# Design review: a minibinder for an Asgard thioredoxin domain

A lone tryptophan stands out among the prolines and charged residues that make up much of this binding site. The target is a thioredoxin domain-containing protein from the Asgard group, and the binder is a helical miniprotein of 94 residues. All structures and outcomes here are computed, not measured.

Target sequence: MIIPLGIMIDFEDIRRRTTNIQEYIDKLPDKDRDIVLEAYEEYSLNKEATNELRDILKDLKVVIFSAPWCGDCKRAMPILLHLEKDYGLDAMVFGEIKTDPLNKNVQWRVPPSPPEINEWGATAIPWFEFFDSDGNKIATLIEKPHVKETLEEEMLYILKNK

Starting binder: QSALARRLAALKARHRPVMDRYLEAYEEFKAEYKANGGDPDDIDEHNRQAALYRERKMGLTEEDQDDLTSVDYSGFDDEQLAEHLERLLERVEQ

Co-folded model of the target and the binder:
Amino acid sequence: MIIPLGIMIDFEDIRRRTTNIQEYIDKLPDKDRDIVLEAYEEYSLNKEATNELRDILKDLKVVIFSAPWCGDCKRAMPILLHLEKDYGLDAMVFGEIKTDPLNKNVQWRVPPSPPEINEWGATAIPWFEFFDSDGNKIATLIEKPHVKETLEEEMLYILKNK
Amino acid sequence: QSALARRLAALKARHRPVMDRYLEAYEEFKAEYKANGGDPDDIDEHNRQAALYRERKMGLTEEDQDDLTSVDYSGFDDEQLAEHLERLLERVEQ
């Protein structure tokens, strides 16, 4: 019996505790959902980036820490919904992150925040951890674009430079 | 040492025990939920029942709980934070 490599990620377990992007958006409070869906309808993905992402996304999964109260999360979700629906992004969203923002030492110990957000060293949300299909961590995207103009361009940049 | 800084320090000190009580109630909830045969893998039900436990046992409305744990303070200046904490504590300090 071959014991699997010490893969830290059990996708079956994580998927059980998460939603996809559409489900996350469907569960948002009405005001937040309306904002996200309006932005979704108005947003056009950068085609050069997404043409390259199409093949890359086939073989990876992303775990996302997000919350309805988070402005950067709301800005990311329209883009992620396009990627999910049209490019096959396989996202697993921990969508109920809670915080104790006045106590940096225990910021993420507020339930239902999952232990993974602490174990993986997240310092901000939205937080994206990309994994290959075997469960190996390959890249992290924090919060918003830092190098490129759009989230999909940033995603491509990070994934090509790992 | 401004008056705003002293006001914020006092508000943060009042906030701490409310948050400690919140976290304590969650540990109590987990034990009760498990003892009653609750499925922790039913995340939506687990979270719904946790919020109801806090309403029943701690008197915190859903809005109170959201204002404690679900507000993005990164956009607040000190005055906005002080105003938010004052309104919150008026509702949740019992």

The site consists mostly of loops. At the start, the binder's helix 1 lies along target Asp100, Leu102, Val110 and Pro111, while helix 3 and the following loop meet target Trp69 and the stretch from Lys98 to Leu102.

## The helix surfaces and the loop facing Trp69

Trial 1 makes Asp20Glu in helix 1 and Ala51Glu in helix 2, where neither original residue has a steady target contact. The variant is predicted to gain affinity and becomes the current lead. Neither glutamate engages the target, though binder Leu23 picks up target Val106 and binder Lys12 loosens from target Leu102. The contacts do not clearly explain the gain, and neither substitution can be credited alone.

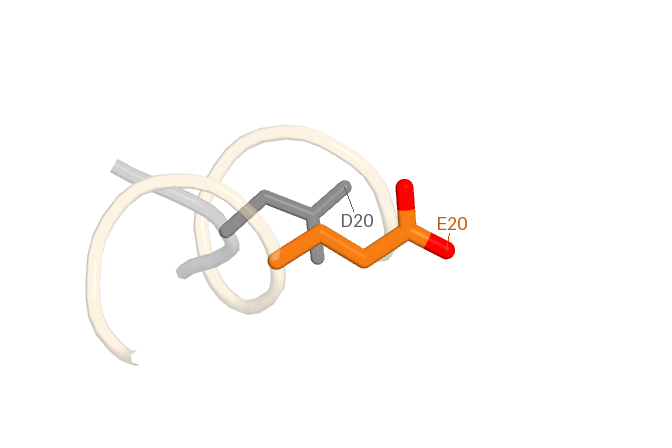
Asp20Glu, with no target residue near enough to draw; close-ups show old side chains in gray, new ones in orange and target residues in blue. The close-ups each come from a single predicted structure, whose polar contacts are dashed; the text counts only contacts that most of the models share.

Trial 2, Ser70Arg, replaces a loop serine that rests against target Trp69 and hydrogen-bonds to target Lys98. Predicted affinity is severely compromised. Arginine touches both residues but loses the hydrogen bond, and binder Asp66 loses its salt bridge to Lys98. A long, positive side chain probably fits poorly beside that lysine.

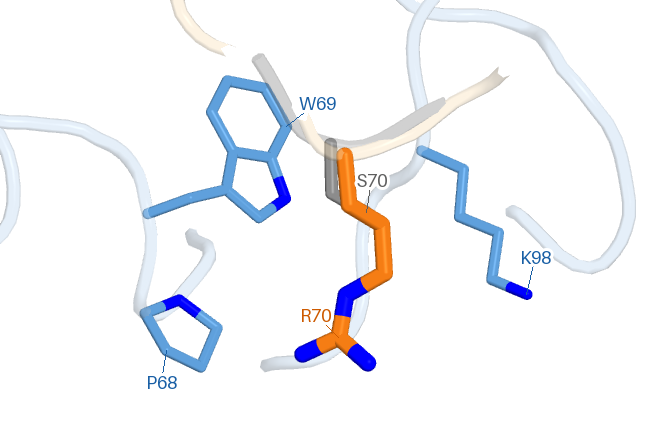
Ser70Arg beside target Pro68, Trp69 and Lys98.

Trial 3 pairs Ser70Val, at the same serine, with Val71Ile, where the valine only grazes target Trp69. With these in place, the binder is expected to bind far worse. Val70 keeps Trp69 but gives up target Lys98, and Ile71 brushes target Pro101. The missing hydroxyl is a plausible cause, though either substitution could contribute.

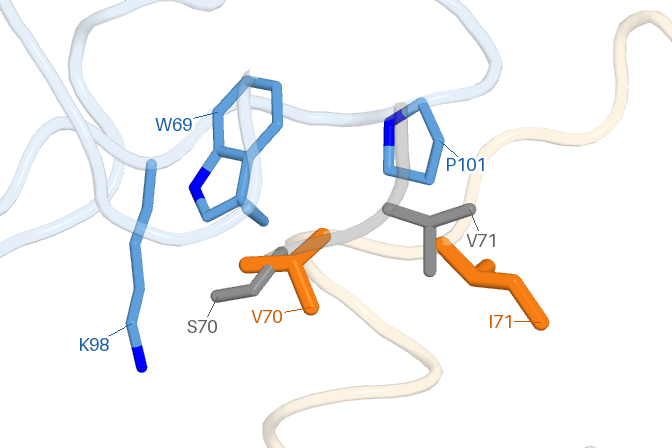
Ser70Val and Val71Ile with target Trp69, Lys98 and Pro101.

Trial 4 changes only the serine between target Trp69 and Lys98, with Ser70Ile. This sharply reduces predicted binding. Isoleucine retains Trp69 alone, and binder Asp72 lets go of both Trp69 and the backbone of target Gly71. Touching the tryptophan seems insufficient: the position probably needs a small side chain that can hydrogen-bond to the lysine.

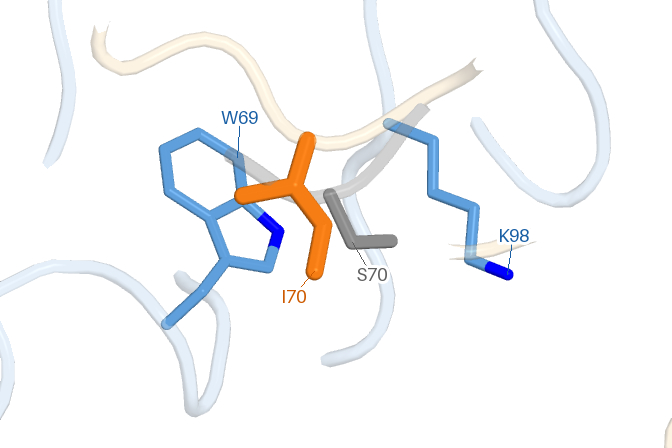
Ser70Ile with target Trp69 and Lys98.

Trial 5 combines Val71Thr, at the valine grazing target Trp69, with Leu81Ala, at a helix 4 leucine lying against target Leu102. The variant is predicted to lose much of its affinity. Thr71 only skims target Pro101, Ala81 has no steady contact, and binder Asp72 loses its bond to target Gly71. Reduced hydrophobic cover for Leu102, a more polar loop, or both may be responsible.

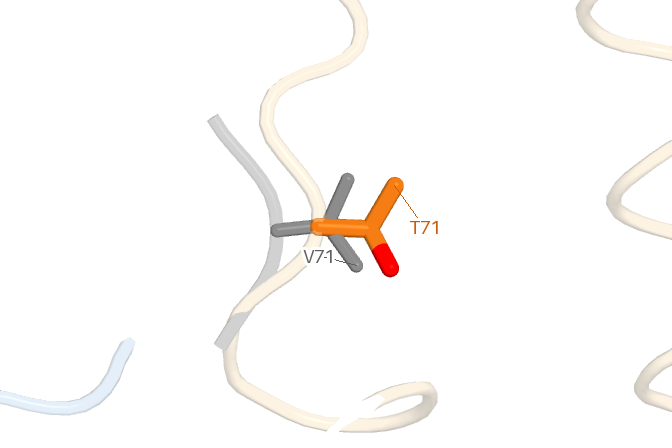
Val71Thr, with no target residue close enough to be shown.

## The patch at Pro101 and Leu102

Trial 6 introduces Asp72Asn and Tyr73Trp. The aspartate contacts target Trp69 and bonds to the Gly71 backbone, while the tyrosine covers target Pro101 and Leu102. Computed affinity falls steeply. Trp73 keeps the tyrosine's partners, but Asn72 loses the bond and scarcely reaches Trp69, and binder Leu81 leaves Leu102. The loop may be less well anchored, or the larger ring may crowd its neighbours.

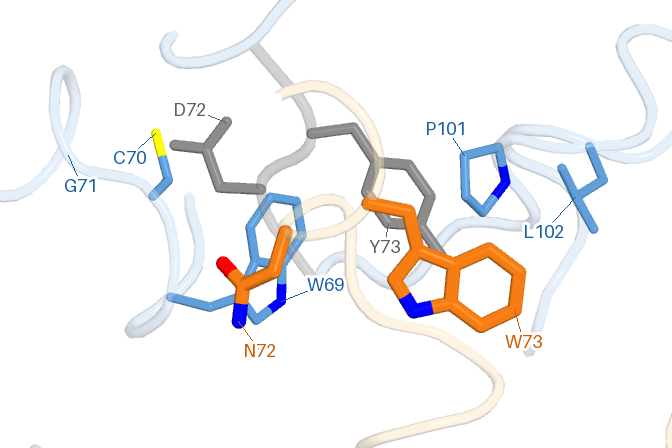
Asp72Asn and Tyr73Trp among target Trp69, Cys70, Gly71, Pro101 and Leu102.

Trial 7, Leu85Ile, alters another helix 4 residue in contact with target Leu102. The binder is expected to bind about as well as before, and the current lead stays. Isoleucine preserves the contact, suggesting some freedom in hydrophobic shape here. The salt bridge from binder Asp66 to target Lys98 disappears without evident cost.

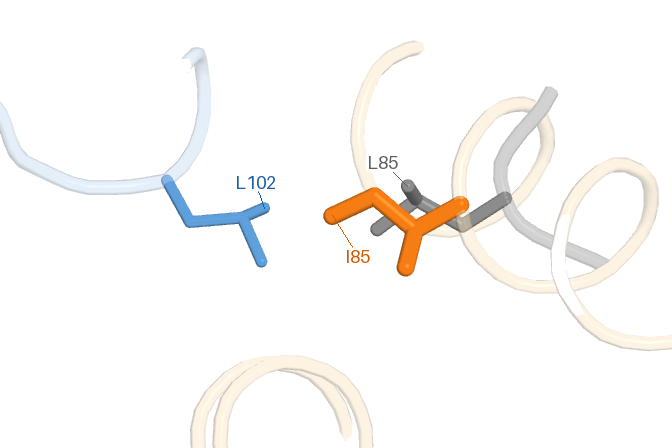
Leu85Ile next to target Leu102.

Trial 8, Tyr73Phe, removes the hydroxyl from the ring covering target Pro101 and Leu102. The substitution reduces predicted binding. Phenylalanine holds Pro101 but loses Leu102, and binder Thr69 comes away from target Val110. The hydroxyl may help position the ring, although it shows no hydrogen bond to the target.

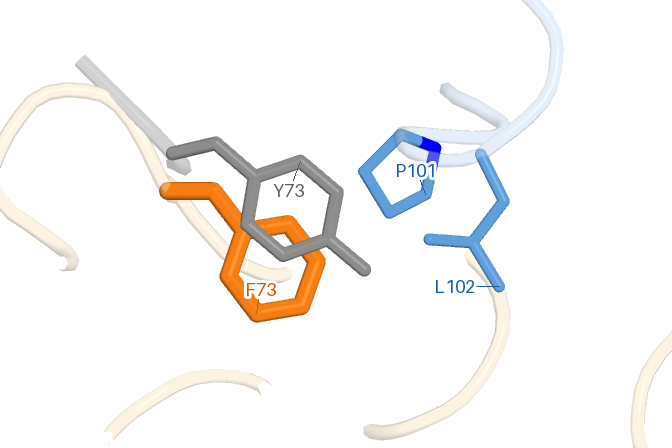
Tyr73Phe with target Pro101 and Leu102.

Trial 9 makes Lys12Phe, at a helix 1 lysine that hardly reaches target Leu102, and Phe76Trp, at a loop position with no steady target contact. The variant is predicted to gain affinity, and both substitutions join the current lead. Phe12 settles against Leu102, while Trp76 stays off the target. Binder Glu20 now forms a salt bridge with target Arg109, and binder Leu23 moves onto Arg109 and Val110. Better burial of Leu102 is a reasonable explanation, but the trial does not separate the substitutions.

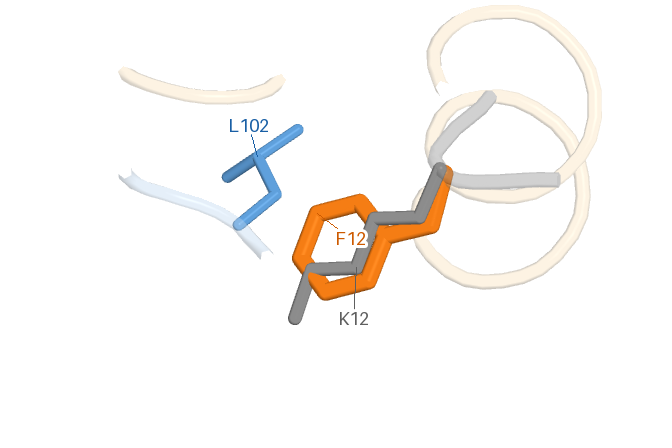
Lys12Phe beside target Leu102.

## The middle of helix 1

Trial 10, Glu20Pro, replaces the glutamate paired with target Arg109. Predicted affinity is badly compromised. Proline makes no steady contact, and binder Leu23 slips from target Arg109 and Val110 to Pro111. Besides removing the charge, proline lacks the backbone NH that helical hydrogen bonding uses, so it may distort helix 1.

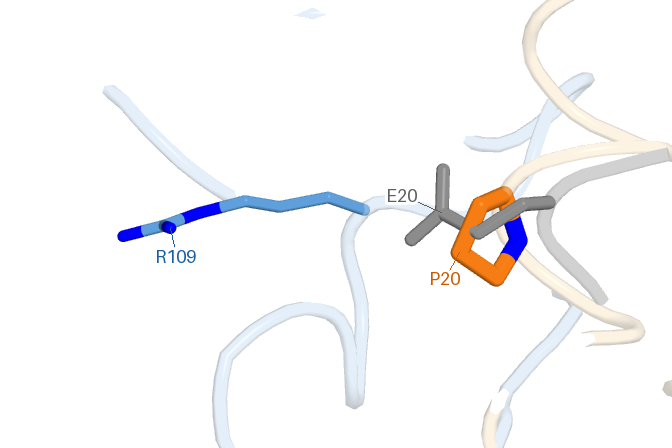
Glu20Pro with target Arg109.

Trial 11 combines Leu23Tyr, at the leucine against target Arg109 and Val110, with Ser70Met, at the serine contacting target Trp69 and Lys98. The binder is expected to bind worse. Tyr23 hydrogen-bonds to target Asp100 and touches Val110 and Pro111, but leaves Arg109. Met70 touches the serine's partners without hydrogen-bonding to Lys98. That loss matches the earlier Ser70 variants, though its share of the cost is unknown.

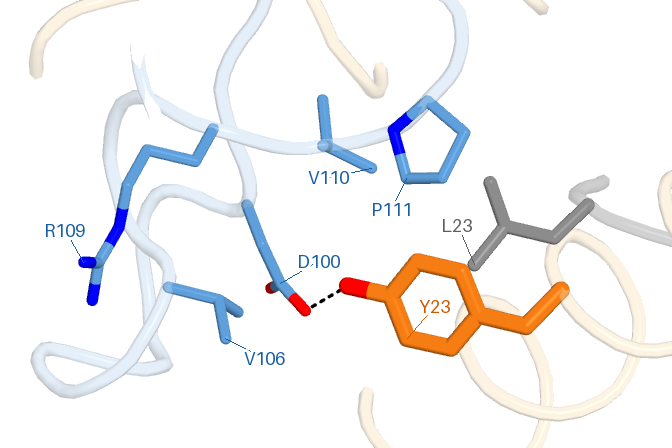
Leu23Tyr among target Asp100, Val106, Arg109, Val110 and Pro111.

Trial 12, Pro17Ala, changes a helix 1 residue with no steady target contact. It boosts predicted binding and is carried into the current lead. Alanine also stays off the target, so the effect is probably indirect, perhaps through a more regular helix. Binder Val71 now sits against target Pro101, Tyr73 regains target Leu102, and Asp66 again pairs with target Lys98. Meanwhile, binder Leu23 loses target Val110, and Asp72 no longer rests on target Trp69 and Cys70.

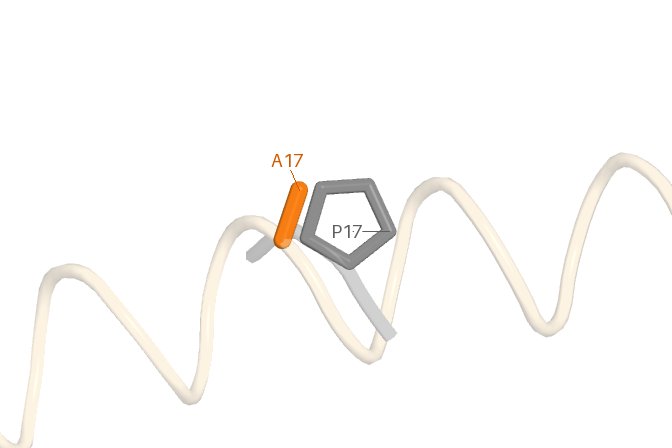
Pro17Ala, with no target residue near enough to appear.

## The stretch from Lys98 to Leu102

Trial 13, Val71Leu, lengthens the side chain now seated on target Pro101. The variant is predicted to suffer a large loss of affinity. Leucine only brushes target Thr99 and Pro101, with no contact changes elsewhere. Since both side chains are hydrophobic, valine's compact shape is probably what matters.

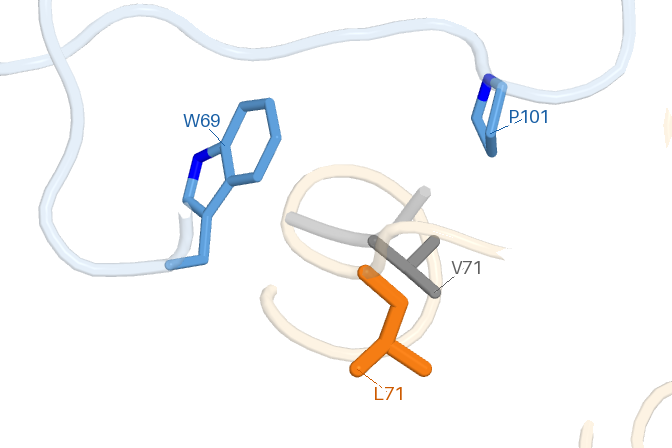
Val71Leu with target Trp69 and Pro101.

Trial 14 makes Asp66Glu, at the helix 3 partner of target Lys98, and Leu85Glu, at a leucine against target Leu102. Computed affinity is greatly weakened. Glu66 scarcely reaches the lysine, Glu85 has no steady contact, and binder Val71 leaves target Pro101. Placing a charge by the hydrophobic patch may be the larger problem, since trials 7 and 9 tolerate losing the salt bridge, but neither substitution is tested alone.

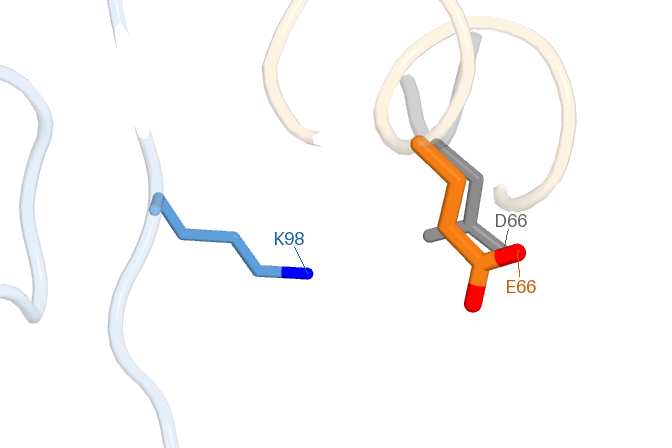
Asp66Glu beside target Lys98.

Trial 15, Val71Asn, puts a polar residue in place of the valine on target Pro101. The binder is expected to bind much worse. Asn71 makes a backbone hydrogen bond to target Thr99 but loses Pro101. The new bond apparently cannot replace a close nonpolar fit.

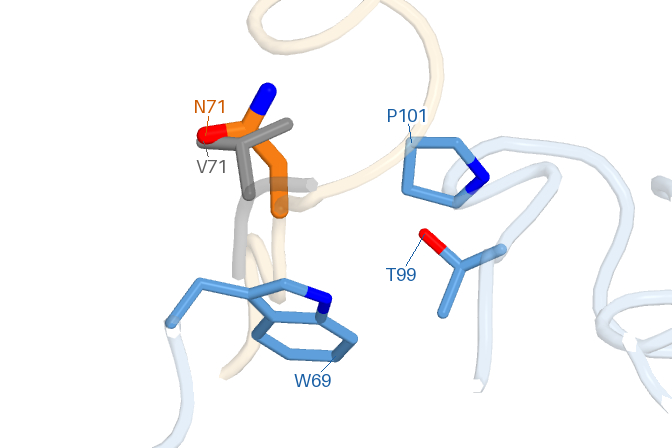
Val71Asn with target Trp69, Thr99 and Pro101.

## The stretch from Arg109 to Pro111

Trial 16, Leu23His, replaces the leucine lying along target Arg109. It strongly reduces predicted binding. Histidine contacts target Val110 instead, binder Tyr22 gains target Val110 and Pro111, and binder Met19 loses target Asp100. Leucine may suit the aliphatic part of the arginine better than a polar ring does.

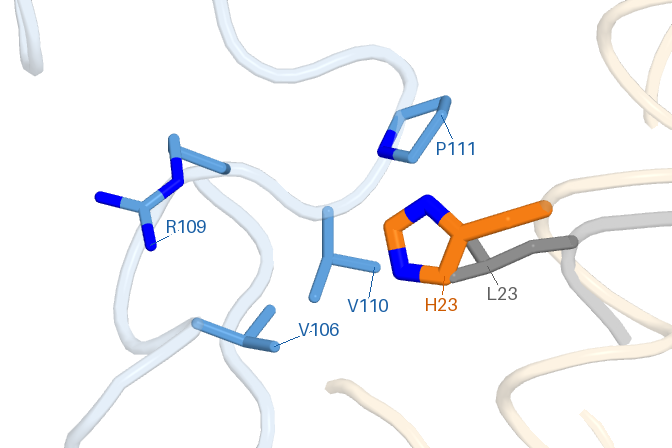
Leu23His among target Val106, Arg109, Val110 and Pro111.

Trial 17 pairs Leu23Met with Asp66Glu, changing partners of target Arg109 and Lys98 respectively. The variant is predicted to have far lower affinity. Met23 shifts to target Val110 and Pro111, and Glu66 makes no steady contact. Both original interactions are gone, and either loss could contribute.

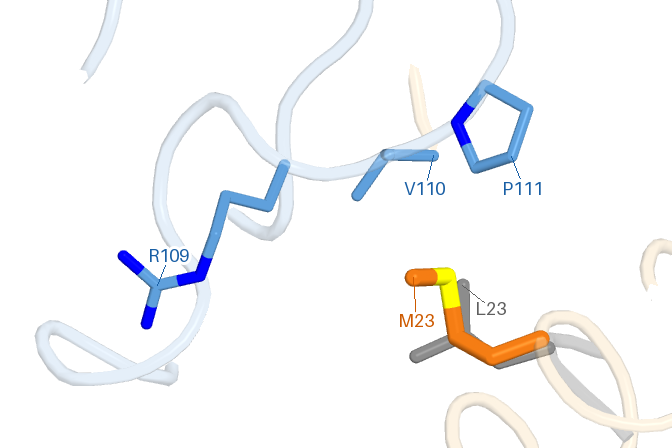
Leu23Met with target Arg109, Val110 and Pro111.

Trial 18 combines Leu23Ile, at the leucine on target Arg109, with Tyr73Phe, at the ring over target Pro101 and Leu102. Modelled affinity is heavily compromised. Ile23 only skims target Val106, Arg109 and Pro111. Phe73 keeps the tyrosine's contacts this time, but binder Val71 loses Pro101. Tyr73Phe is already unfavorable alone in trial 8, so the isoleucine's share is uncertain.

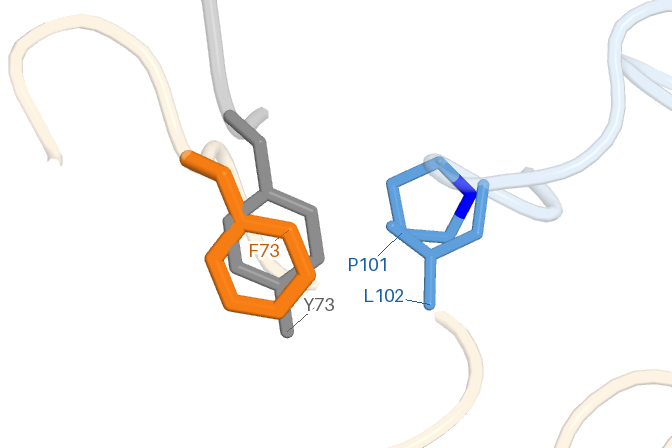
Tyr73Phe beside target Pro101 and Leu102.

## The interface as a whole

The best design overall comes from trial 12 and carries Lys12Phe, Pro17Ala, Asp20Glu, Ala51Glu and Phe76Trp. It is predicted to bind far better than the starting binder, and its interface is modelled with confidence.

Final binder: QSALARRLAALFARHRAVMERYLEAYEEFKAEYKANGGDPDDIDEHNRQAELYRERKMGLTEEDQDDLTSVDYSGWDDEQLAEHLERLLERVEQ

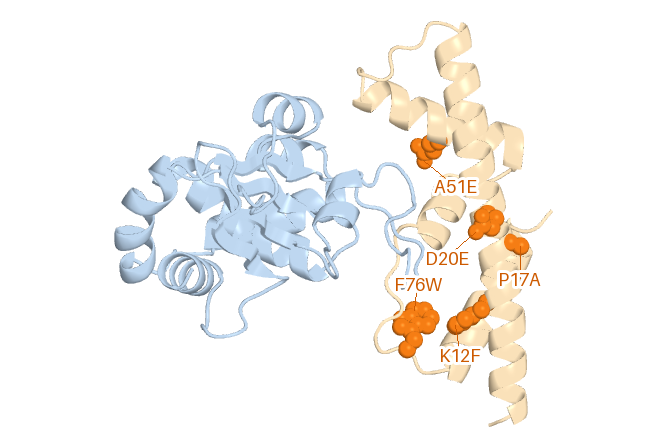
The final complex, with the target in pale blue, the binder in pale orange and the side chains that differ from the start as orange spheres.

The predictions favor nonpolar and aromatic cover for target Pro101 and Leu102, supplied by binder Phe12, His15, Val71, Tyr73 and Leu85. They prefer a compact valine at position 71 and tyrosine at 73, and accept leucine or isoleucine at 85. Beside target Trp69 and Lys98, they favor a small, hydrogen-bonding serine at binder position 70. Target Arg109 appears best served by the charge of binder Glu20 and the packing of Leu23, a contact that every tested replacement of that leucine weakens or loses.

Other contacts persist from the start but are not probed by substitution. Binder Met19 meets target Asp100, Tyr26 meets target Pro111, Asp44 pairs with target Lys27, Asn47 bonds to target Glu96, and the Thr69 backbone bonds to that of target Thr99. The salt bridge from binder Asp66 comes and goes, although both variants with glutamate there, each carrying another substitution, are predicted to bind far worse.

The predictions argue against proline at binder positions 17 and 20, bulk at 70, a longer or polar side chain at 71 and, less certainly, charge at 85. Overall, they favor a regular helix 1 and a closely fitted loop after helix 3, where even conservative substitutions can be costly.